Mutations in an antibody Fv modelled against a Flavobacterium YARHG domain

The target was a YARHG domain-containing protein from Flavobacterium, with the sequence: MPGIYPEASTRLLTFADVRGLTKWDLKIMRNEIYARYGYVFKTSDMNRYFNNQSWYHAQYENVDGFLNTYEKKNIAFIKKQE

The starting Fv, numbered sequentially along each chain, was: VH: DVQLQESGPSLVKPSQTLSLTCSVTGDSVSSGFWSWIRKFPGNRLEYMGYVFSEGFTNYNPSLKSRISITRDTSKNQYYLDLNSVTTEDTATYYCANLDKGYWGQGTLVTVSA VL: DIVLTQSPATLSVTPGNSVSLSCRASQSVYTDLHWYQQKSHESPRLLIKAASTLLSGIPSRFSGSGSGTDFTLSINSVETEDFGMYFCQQAHLYPRTFGGGTKLEIK

Backbone model:
């Protein structure tokens, strides 16, 4: 599972998982969930970041239907920490 | 009001490069997804690709790397280059921003010897 | 690529009657399906986005429904200005694809 933060797709995150991460790190953690499904990012910073990752391929304009239960909860959790 | 206007040649010979310009007024090509779509004789529409912020592109694999979409933010224009054209590339070409619902009027390009 | 199949290819209708146009996707596009109208010598005009969201300025006689693979565009009480081509477009899997169109014509 590609990315820096694969745990965001495989289990519920805890405060220990995000302790010490910058706002940028958290944004990457959250958006890696979308990127692993091939989400076409609409903001310049995320589009630039992920297009420079060798594992990322833009494929889907909407990935919400692919998200598992952990991912949905983790997205909300990470967003609150940002 | 936003307007998109295609310009370029209406006749191109086989094996040449088809080059079109989309001139945009009322919005900036520096943000959003700016696309080319073509309509073949017989009403079949084909999405060709887009250019996005920072110049990142995504192309329809069916065009087999014959396509290049670029932009010039200072002129507020973006461009289509389609290499090695054949008569099967005869179509009406549209520039568009599909997320915002903007379309140009379309320009017919005929590929003929 | 996701193939969109529109039916019927041609639909003849007397103004005032209602019609439904079908679009079927080769795989689920969830609600990421749009409907366009194109009249002769004009560019496509977006009518419905995301299966059911009517665009501003589009008459309320137009409506869209469906999700997954089966979608319908309905026109209640067709007016003479409604004749032309109708295309569905999926915006789920890149590249976006279009249906083959339904020609709505006067009976």
């Amino acid at each position: 599972m590609p990315g820096i933060y694969p745990e965001a797709s495989t289990r519920l995150l805890t405060f220990a998982d995000v302790r010490g991460l910058t706002k940028w790190d958290l944004k990457i953690m959250r958006n890696e969930i979308y990127a692993r499904y091939g989400y076409v990012f609409k903001t310049s910073d995320m589009n630039r970041y992920f297009n420079n990752q060798s594992w990322y391929h833009a494929q889907y304009e909407n990935v919400d239907g692919f998200l598992n239960t952990y991912e949905k909860k983790n997205i909300a959790f990470i967003k609150k920490q940002e | 009001d936003v307007q998109l206007q295609e310009s370029g040649p209406s006749l191109v010979k086989p094996s040449q490069t088809l080059s079109l310009t989309c001139s945009v007024t009322g919005d900036s090509v520096s943000s959003g997804f700016w696309s080319w779509i073509r309509k073949f004789p017989g009403n079949r529409l084909e999405y060709m690709g887009y250019v996005f912020s920072e110049g990142f592109t995504n192309y329809n694999p069916s065009l087999k790397s014959r396509i290049s979409i670029t932009r010039d933010t200072s002129k507020n224009q973006y461009y289509l280059d389609l290499n090695s054209v054949t008569t099967e590339d005869t179509a009406t070409y549209y520039c568009a921003n599909l997320d915002k619902g903007y379309w140009g009027q379309g320009t017919l390009v005929t590929v003929s010897a | 690529d996701i193939v969109l199949t529109q039916s019927p290819a041609t639909l003849s209708v007397t103004p005032g009657n209602s019609v439904s146009l079908s679009c079927r996707a080769s795989q689920s596009v969830y609600t990421d399906l749009h409907w366009y109208q194109q009249k002769s010598h004009e560019s496509p005009r977006l009518l419905i986005k995301a299966a059911s969201t009517l665009l501003s300025g589009i008459p309320s006689r137009f409506s869209g429904s469906g999700s997954g693979t089966d979608f319908t565009l309905s026109i209640n009480s067709v007016e003479t200005e409604d004749f032309g081509m109708y295309f569905c477009q999926q915006a789920h899997l890149y590249p976006r694809t279009f249906g083959g169109g339904t020609k709505l014509e006067i009976k």

All structures and outcomes described here were predicted by computation, and none was measured.

Trial 1 combined VH S53T with VL L93F/Y94S. In the starting design, VH S53 hydrogen-bonded to target S44, VL L93 rested on target Y60, and VL Y94 lay against target Q59, their backbones hydrogen-bonded. Predicted binding deteriorated. The variant could not be placed reliably on the target, so no individual mutation could be blamed, and the starting design remained the template, the best design so far.

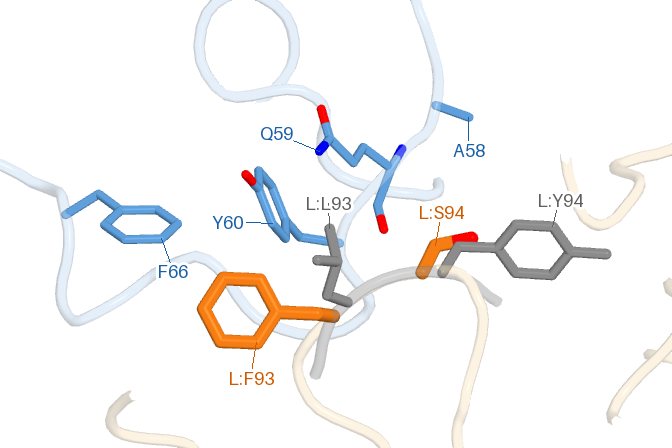
VL L93F/Y94S near target Q59, Y60 and F66, with old side chains in gray, new ones in orange and target residues in blue. Only one of the repeated predictions is pictured each time, with dashes for its possible hydrogen bonds; a bond that most other predictions lack is treated as absent in the text.

Trial 2 tested VL L93M alone, replacing the CDR-L3 leucine that touched target Y60. The mutation made predicted binding stronger and entered the template. Methionine reached both Q59 and Y60 of the target, and neighbouring VL Y94 gained contact with target V40 and E61, although some other VL contacts lapsed. A flexible, unbranched side chain probably fitted this stretch of loop more closely.

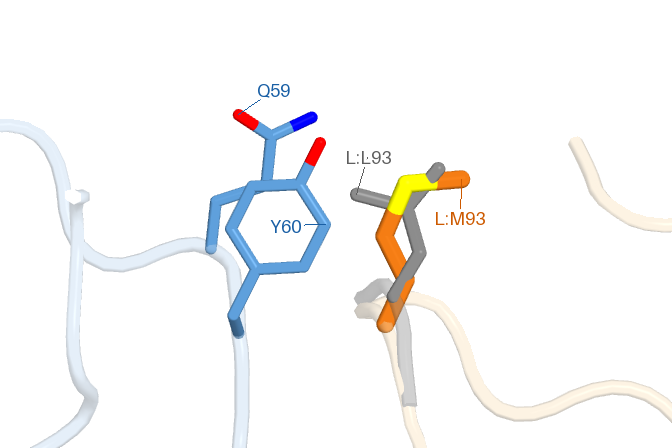
VL L93M beside target Q59 and Y60.

Trial 3 introduced VH E54N and VL H92Y/R96E. VH E54 had formed a salt bridge with target R48, and VL R96 one with target E61, while VL H92 touched target Y60 and shared a backbone hydrogen bond with target E61. The predicted direction of binding was steeply downward, and no dependable complex emerged. Removing both salt bridges and setting an acid opposite target E61 offered a plausible explanation.

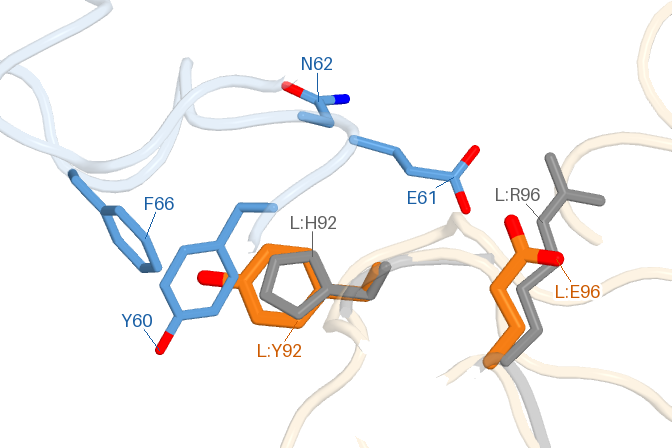
VL H92Y/R96E laid onto the template's pose, near target Y60, E61 and N62.

Trial 4 made VL A91L/Y94F. VL A91 had only grazed target E61, whereas VL Y94 lay against target V40 and E61 and hydrogen-bonded to E61 and the backbone of Q59. Modelled binding deteriorated sharply, leaving the pose uncertain. Phenylalanine lacks the tyrosine hydroxyl, and leucine may have crowded the space beside target E61, but these effects could not be separated.

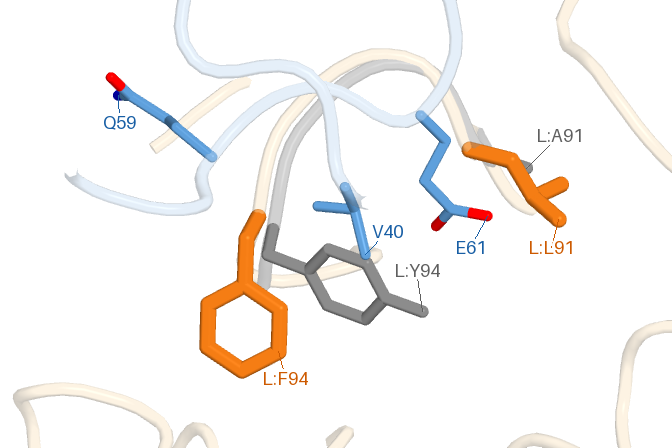
VL A91L/Y94F laid onto the template's pose, near target V40, Q59 and E61.

Trial 5 joined VH S53P/G101A to VL R96S. VH S53 supplied the hydrogen bond to target S44 and VL R96 the salt bridge to target E61, while VH G101 had no stable contact. These mutations made predicted binding much weaker, with no trustworthy placement. Losing the polar pairings may have been responsible, although proline and alanine could also have restricted the VH loops.

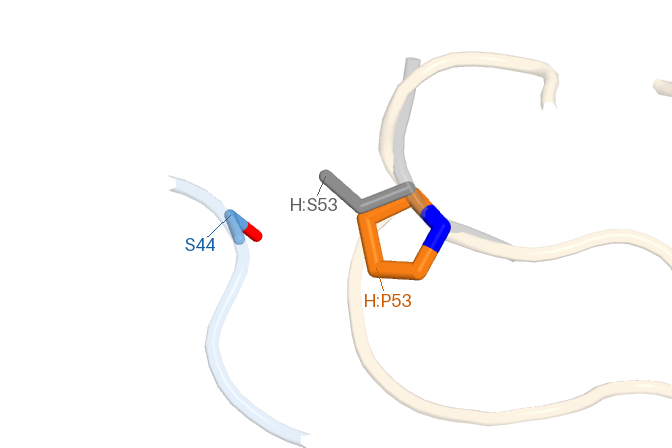
VH S53P laid onto the template's pose, beside target S44.

Trial 6 applied VL H92I/Y94R to the two CDR-L3 residues that made backbone hydrogen bonds with target E61 and Q59, respectively. Predicted binding fell a long way, and the model settled on no clear arrangement. A β-branched isoleucine might have disturbed that backbone pairing, and arginine might have been a poor substitute for the ring against target V40.

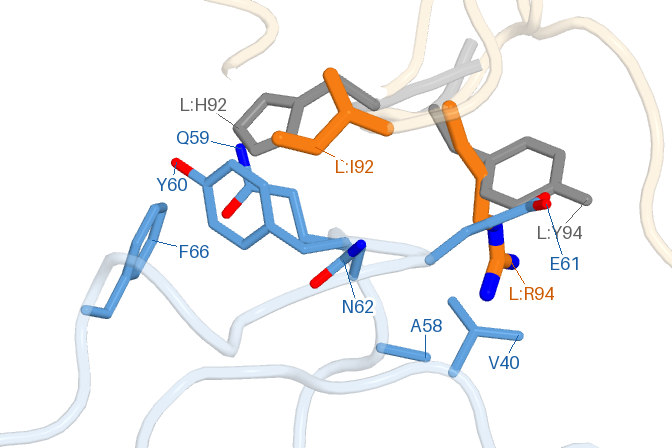
VL H92I/Y94R near target V40, Q59, Y60 and E61.

Trial 7 made VH V29I/S53Y/F56S. VH V29 had no lasting target contact, VH S53 hydrogen-bonded to target S44, and VH F56 leaned on target R48 and N51. Predicted binding improved, and all three mutations were carried forward. VH I29 stayed clear of the target, VH Y53 lay against target S44, and VH S56 gained a hydrogen bond to target N47. A small hydroxyl side chain may have suited this polar helical face better than phenylalanine, though the gain belonged to the set as a whole.

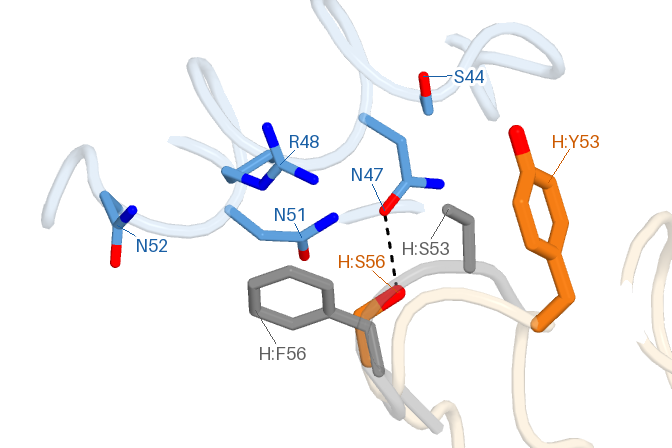
VH S53Y/F56S near target S44, N47, R48 and N51.

Trial 8 tested VL Y30M in CDR-L1, where the tyrosine had rested against target G65. The mutation made predicted binding weaker. Methionine touched target N62 instead, and VL Y94 lost its packing against target Q59. Because glycine leaves the backbone exposed, a flat ring may have covered that spot better than a flexible chain.

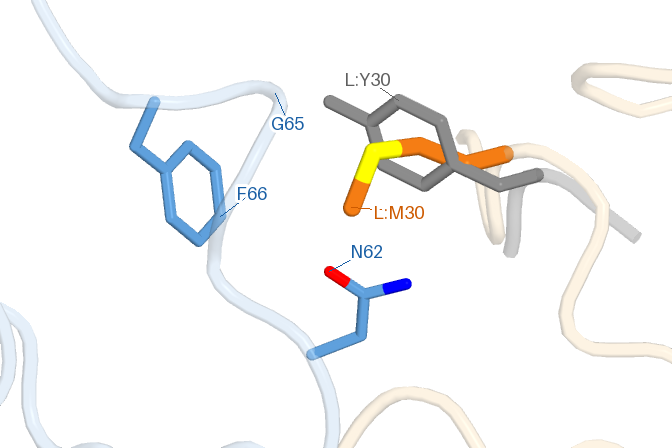
VL Y30M near target N62, G65 and F66.

Trial 9 introduced VH L98R at a CDR-H3 position with no consistent target contact. The predicted trend in binding was downward. The arginine formed a salt bridge with target E61, but it also approached the positively charged target K42, and the salt bridge between VH D99 and target K42 disappeared. Repulsion and the lost pairing apparently outweighed the new one, particularly as VL R96 already served target E61.

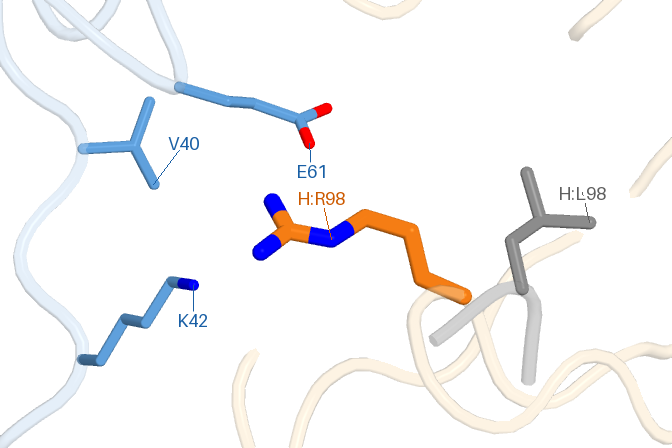
VH L98R near target V40, K42 and E61.

Trial 10 made VL D32Y/H92L. VL D32 had only brushed target N62, while VL H92 touched target Y60 and bonded to the backbone of target E61. Modelled binding improved, and the pair joined the template. VL Y32 lay across target E61 and N62 and hydrogen-bonded to N62, while VL L92 preserved the histidine's contacts. VH S56 also closed on target N51, and VL R96 on target E61, although VL Y94 packed less against the latter. Trading an acid near target E61 for a broad, hydrogen-bonding ring was a likely contributor, but neither mutation was tested alone.

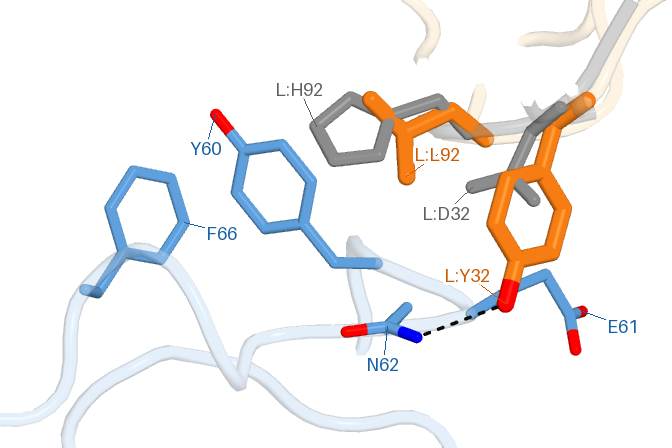
VL D32Y/H92L near target Y60, E61 and N62.

Trial 11 combined VH F52D with VL L92Y/M93Y. VH F52 had lain against target K42 and N47, VL L92 against target Y60, and VL M93 against target Q59 and Y60. The mutations made predicted binding far weaker, and the complex was poorly defined. Aspartate may not have replaced the ring's packing, despite the nearby lysine, and adjacent tyrosines may have overfilled the space beside target Y60.

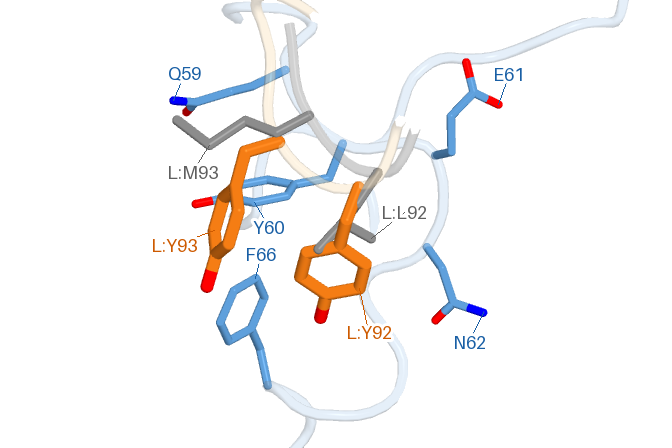
VL L92Y/M93Y laid onto the template's pose, near target Q59, Y60 and E61.

Trial 12 paired VH S56N with VL Y94R. VH S56 hydrogen-bonded to target N47 and touched target N51, while VL Y94 contacted target V40, Q59 and E61. Predicted binding dropped steeply, with no reliable pose to inspect. As in trial 6, arginine had replaced the tyrosine in a poorly performing variant, but again it had not been the only change.

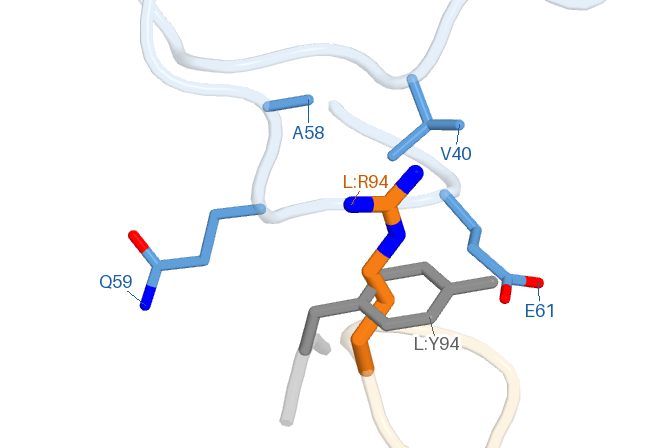
VL Y94R near target V40, Q59 and E61.

Trial 13 made VH Y53P/S56F and VL M93S. VH Y53 by then only skimmed target S44, VH S56 engaged target N47 and N51, and VL M93 spanned target Q59 and Y60. Computed binding deteriorated greatly, and the Fv found no convincing position. Possible causes included a proline-constrained CDR-H2, the loss of the hydroxyl facing target N47, and a serine too short to replace methionine.

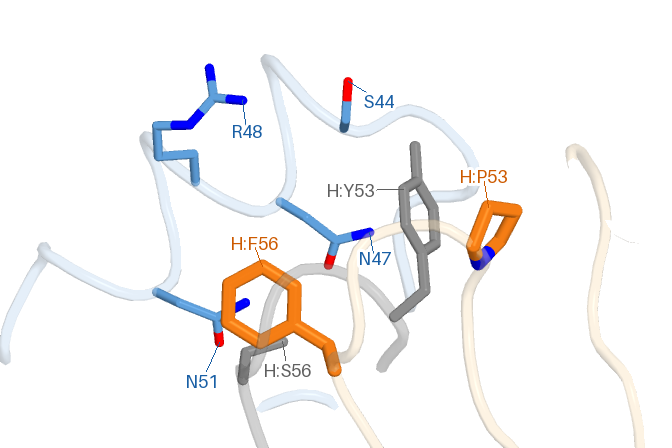
VH Y53P/S56F near target S44, N47, R48 and N51.

Trial 14 tested VH S56N by itself, at the serine facing target N47 and N51. The mutation made predicted binding weaker. Asparagine kept both interactions, and VH Y53 gained packing against target S44, so the contacts did not explain the decline. Since the loss was smaller than in trial 12, VL Y94R had probably added a cost of its own there.

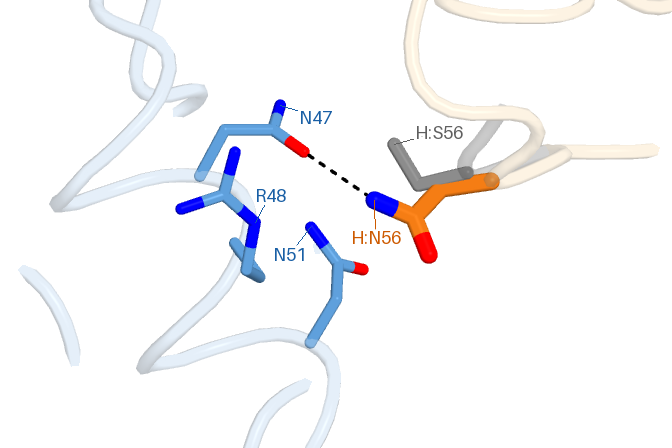
VH S56N near target N47, R48 and N51.

Trial 15 introduced VL Y32K/M93L, replacing the tyrosine over target E61 and N62 and the methionine over target Q59 and Y60. Predicted binding moved sharply downward, and the placement became unreliable. Returning to leucine reversed the favorable mutation of trial 2, and lysine, though opposite in charge to target E61, presumably could not reproduce the ring's packing.

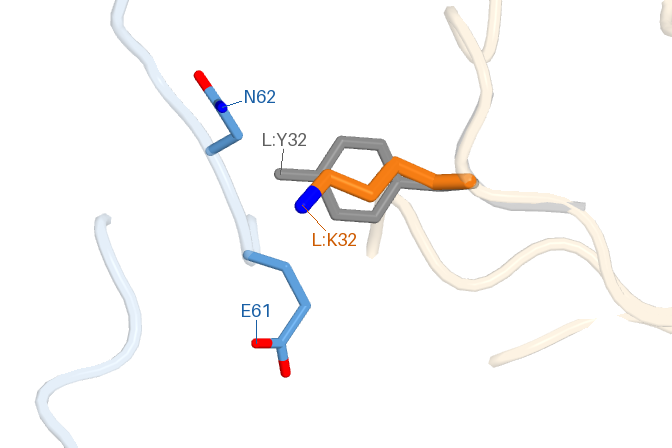
VL Y32K laid onto the template's pose, beside target E61 and N62.

Trial 16 made VH Y50W/Y53W/N58D. VH Y50 had lightly touched target V40 and A58, VH Y53 had skimmed target S44, and VH N58 had hydrogen-bonded to the backbone of target A58. Predicted binding deteriorated severely, without a well-defined complex. The tryptophans may have been too bulky, and aspartate lacks the amide with which asparagine can donate a hydrogen bond to a backbone carbonyl.

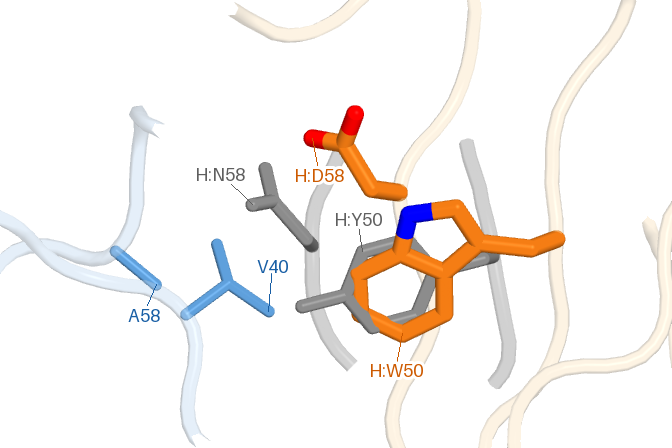
VH Y50W/N58D near target V40 and A58.

Trial 17 combined VH F33H/F52I with VL Y94W. VH F33 had covered target V40 and K42, VH F52 target K42 and N47, and VL Y94 target V40 and Q59, with a hydrogen bond to target E61. The mutations made modelled binding much weaker and left the pose unresolved. Altering these rings together probably disrupted the aromatic surface around target V40 and K42.

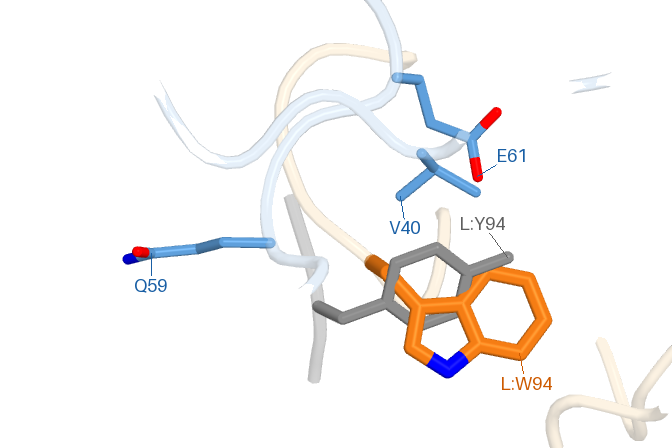
VL Y94W near target V40, Q59 and E61.

Trial 18 made VH Y53S/S56Y, replacing the tyrosine that skimmed target S44 and the serine that engaged target N47 and N51. The predicted direction of binding was steeply downward. VH S53 recovered its hydrogen bond to target S44, and VH Y56 lay against target R48 and N51 without bonding to N47. VH E54 packed against target R48 instead of S44, and VL Y30 met target G65 and F66, but VL Y32 and Y94 lost interactions with target E61. Restoring a CDR-H2 pattern like the starting one may have shifted the whole Fv unfavorably.

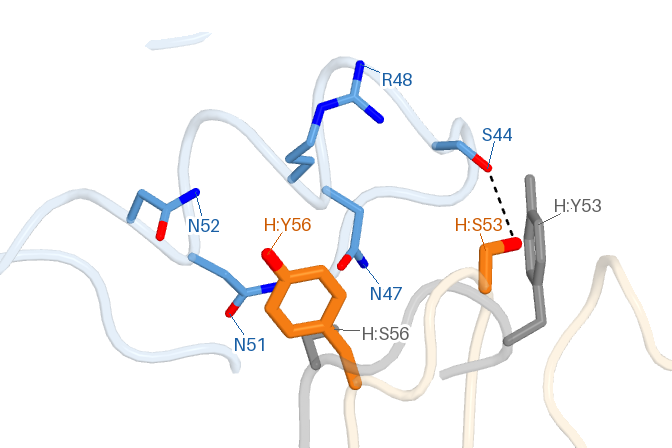
VH Y53S/S56Y near target S44, N47, R48 and N51.

The best design was therefore the template from trial 10, carrying VH V29I/S53Y/F56S and VL D32Y/H92L/L93M. It was predicted to bind far better than the starting design, with moderate confidence in the modelled interface.

Its sequence was: VH: DVQLQESGPSLVKPSQTLSLTCSVTGDSISSGFWSWIRKFPGNRLEYMGYVFYEGSTNYNPSLKSRISITRDTSKNQYYLDLNSVTTEDTATYYCANLDKGYWGQGTLVTVSA VL: DIVLTQSPATLSVTPGNSVSLSCRASQSVYTYLHWYQQKSHESPRLLIKAASTLLSGIPSRFSGSGSGTDFTLSINSVETEDFGMYFCQQALMYPRTFGGGTKLEIK

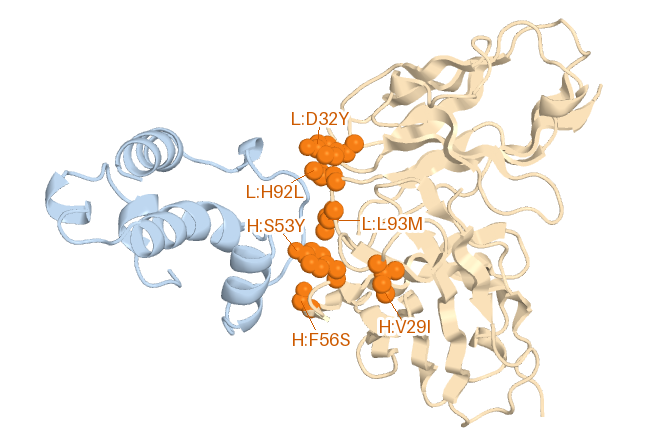
The final complex, with the target in pale blue, the Fv in pale orange and side chains that differ from the start as orange spheres.

Taken together, the predictions favored close contact with the target loop from Q59 to N62. This was carried by backbone hydrogen bonds from VL L92 and Y94, a flexible hydrophobic methionine at VL 93, and hydroxyl-bearing rings at VL 32 and 94. Around target V40 and K42, the best design kept the aromatic VH F33 and F52. On the target helix, the predictions favored a small serine at VH 56, facing N47 and N51, accompanied by tyrosine at VH 53, while the amide of VH N58 reached the backbone of target A58. Complementary charges completed the interface, with VH E54 opposite target R48, VH D99 opposite target K42, and VL R96 opposite target E61.

The predictions argued against an added positive charge at VH 98 near target K42, against enlarging VH S56 even to asparagine, and against exchanging the ring at VL 30 for methionine. Every variant that replaced VL Y94 or R96, replaced VH F52, or put proline at VH 53 also fared poorly, although these changes always came with others and so carried less certain lessons.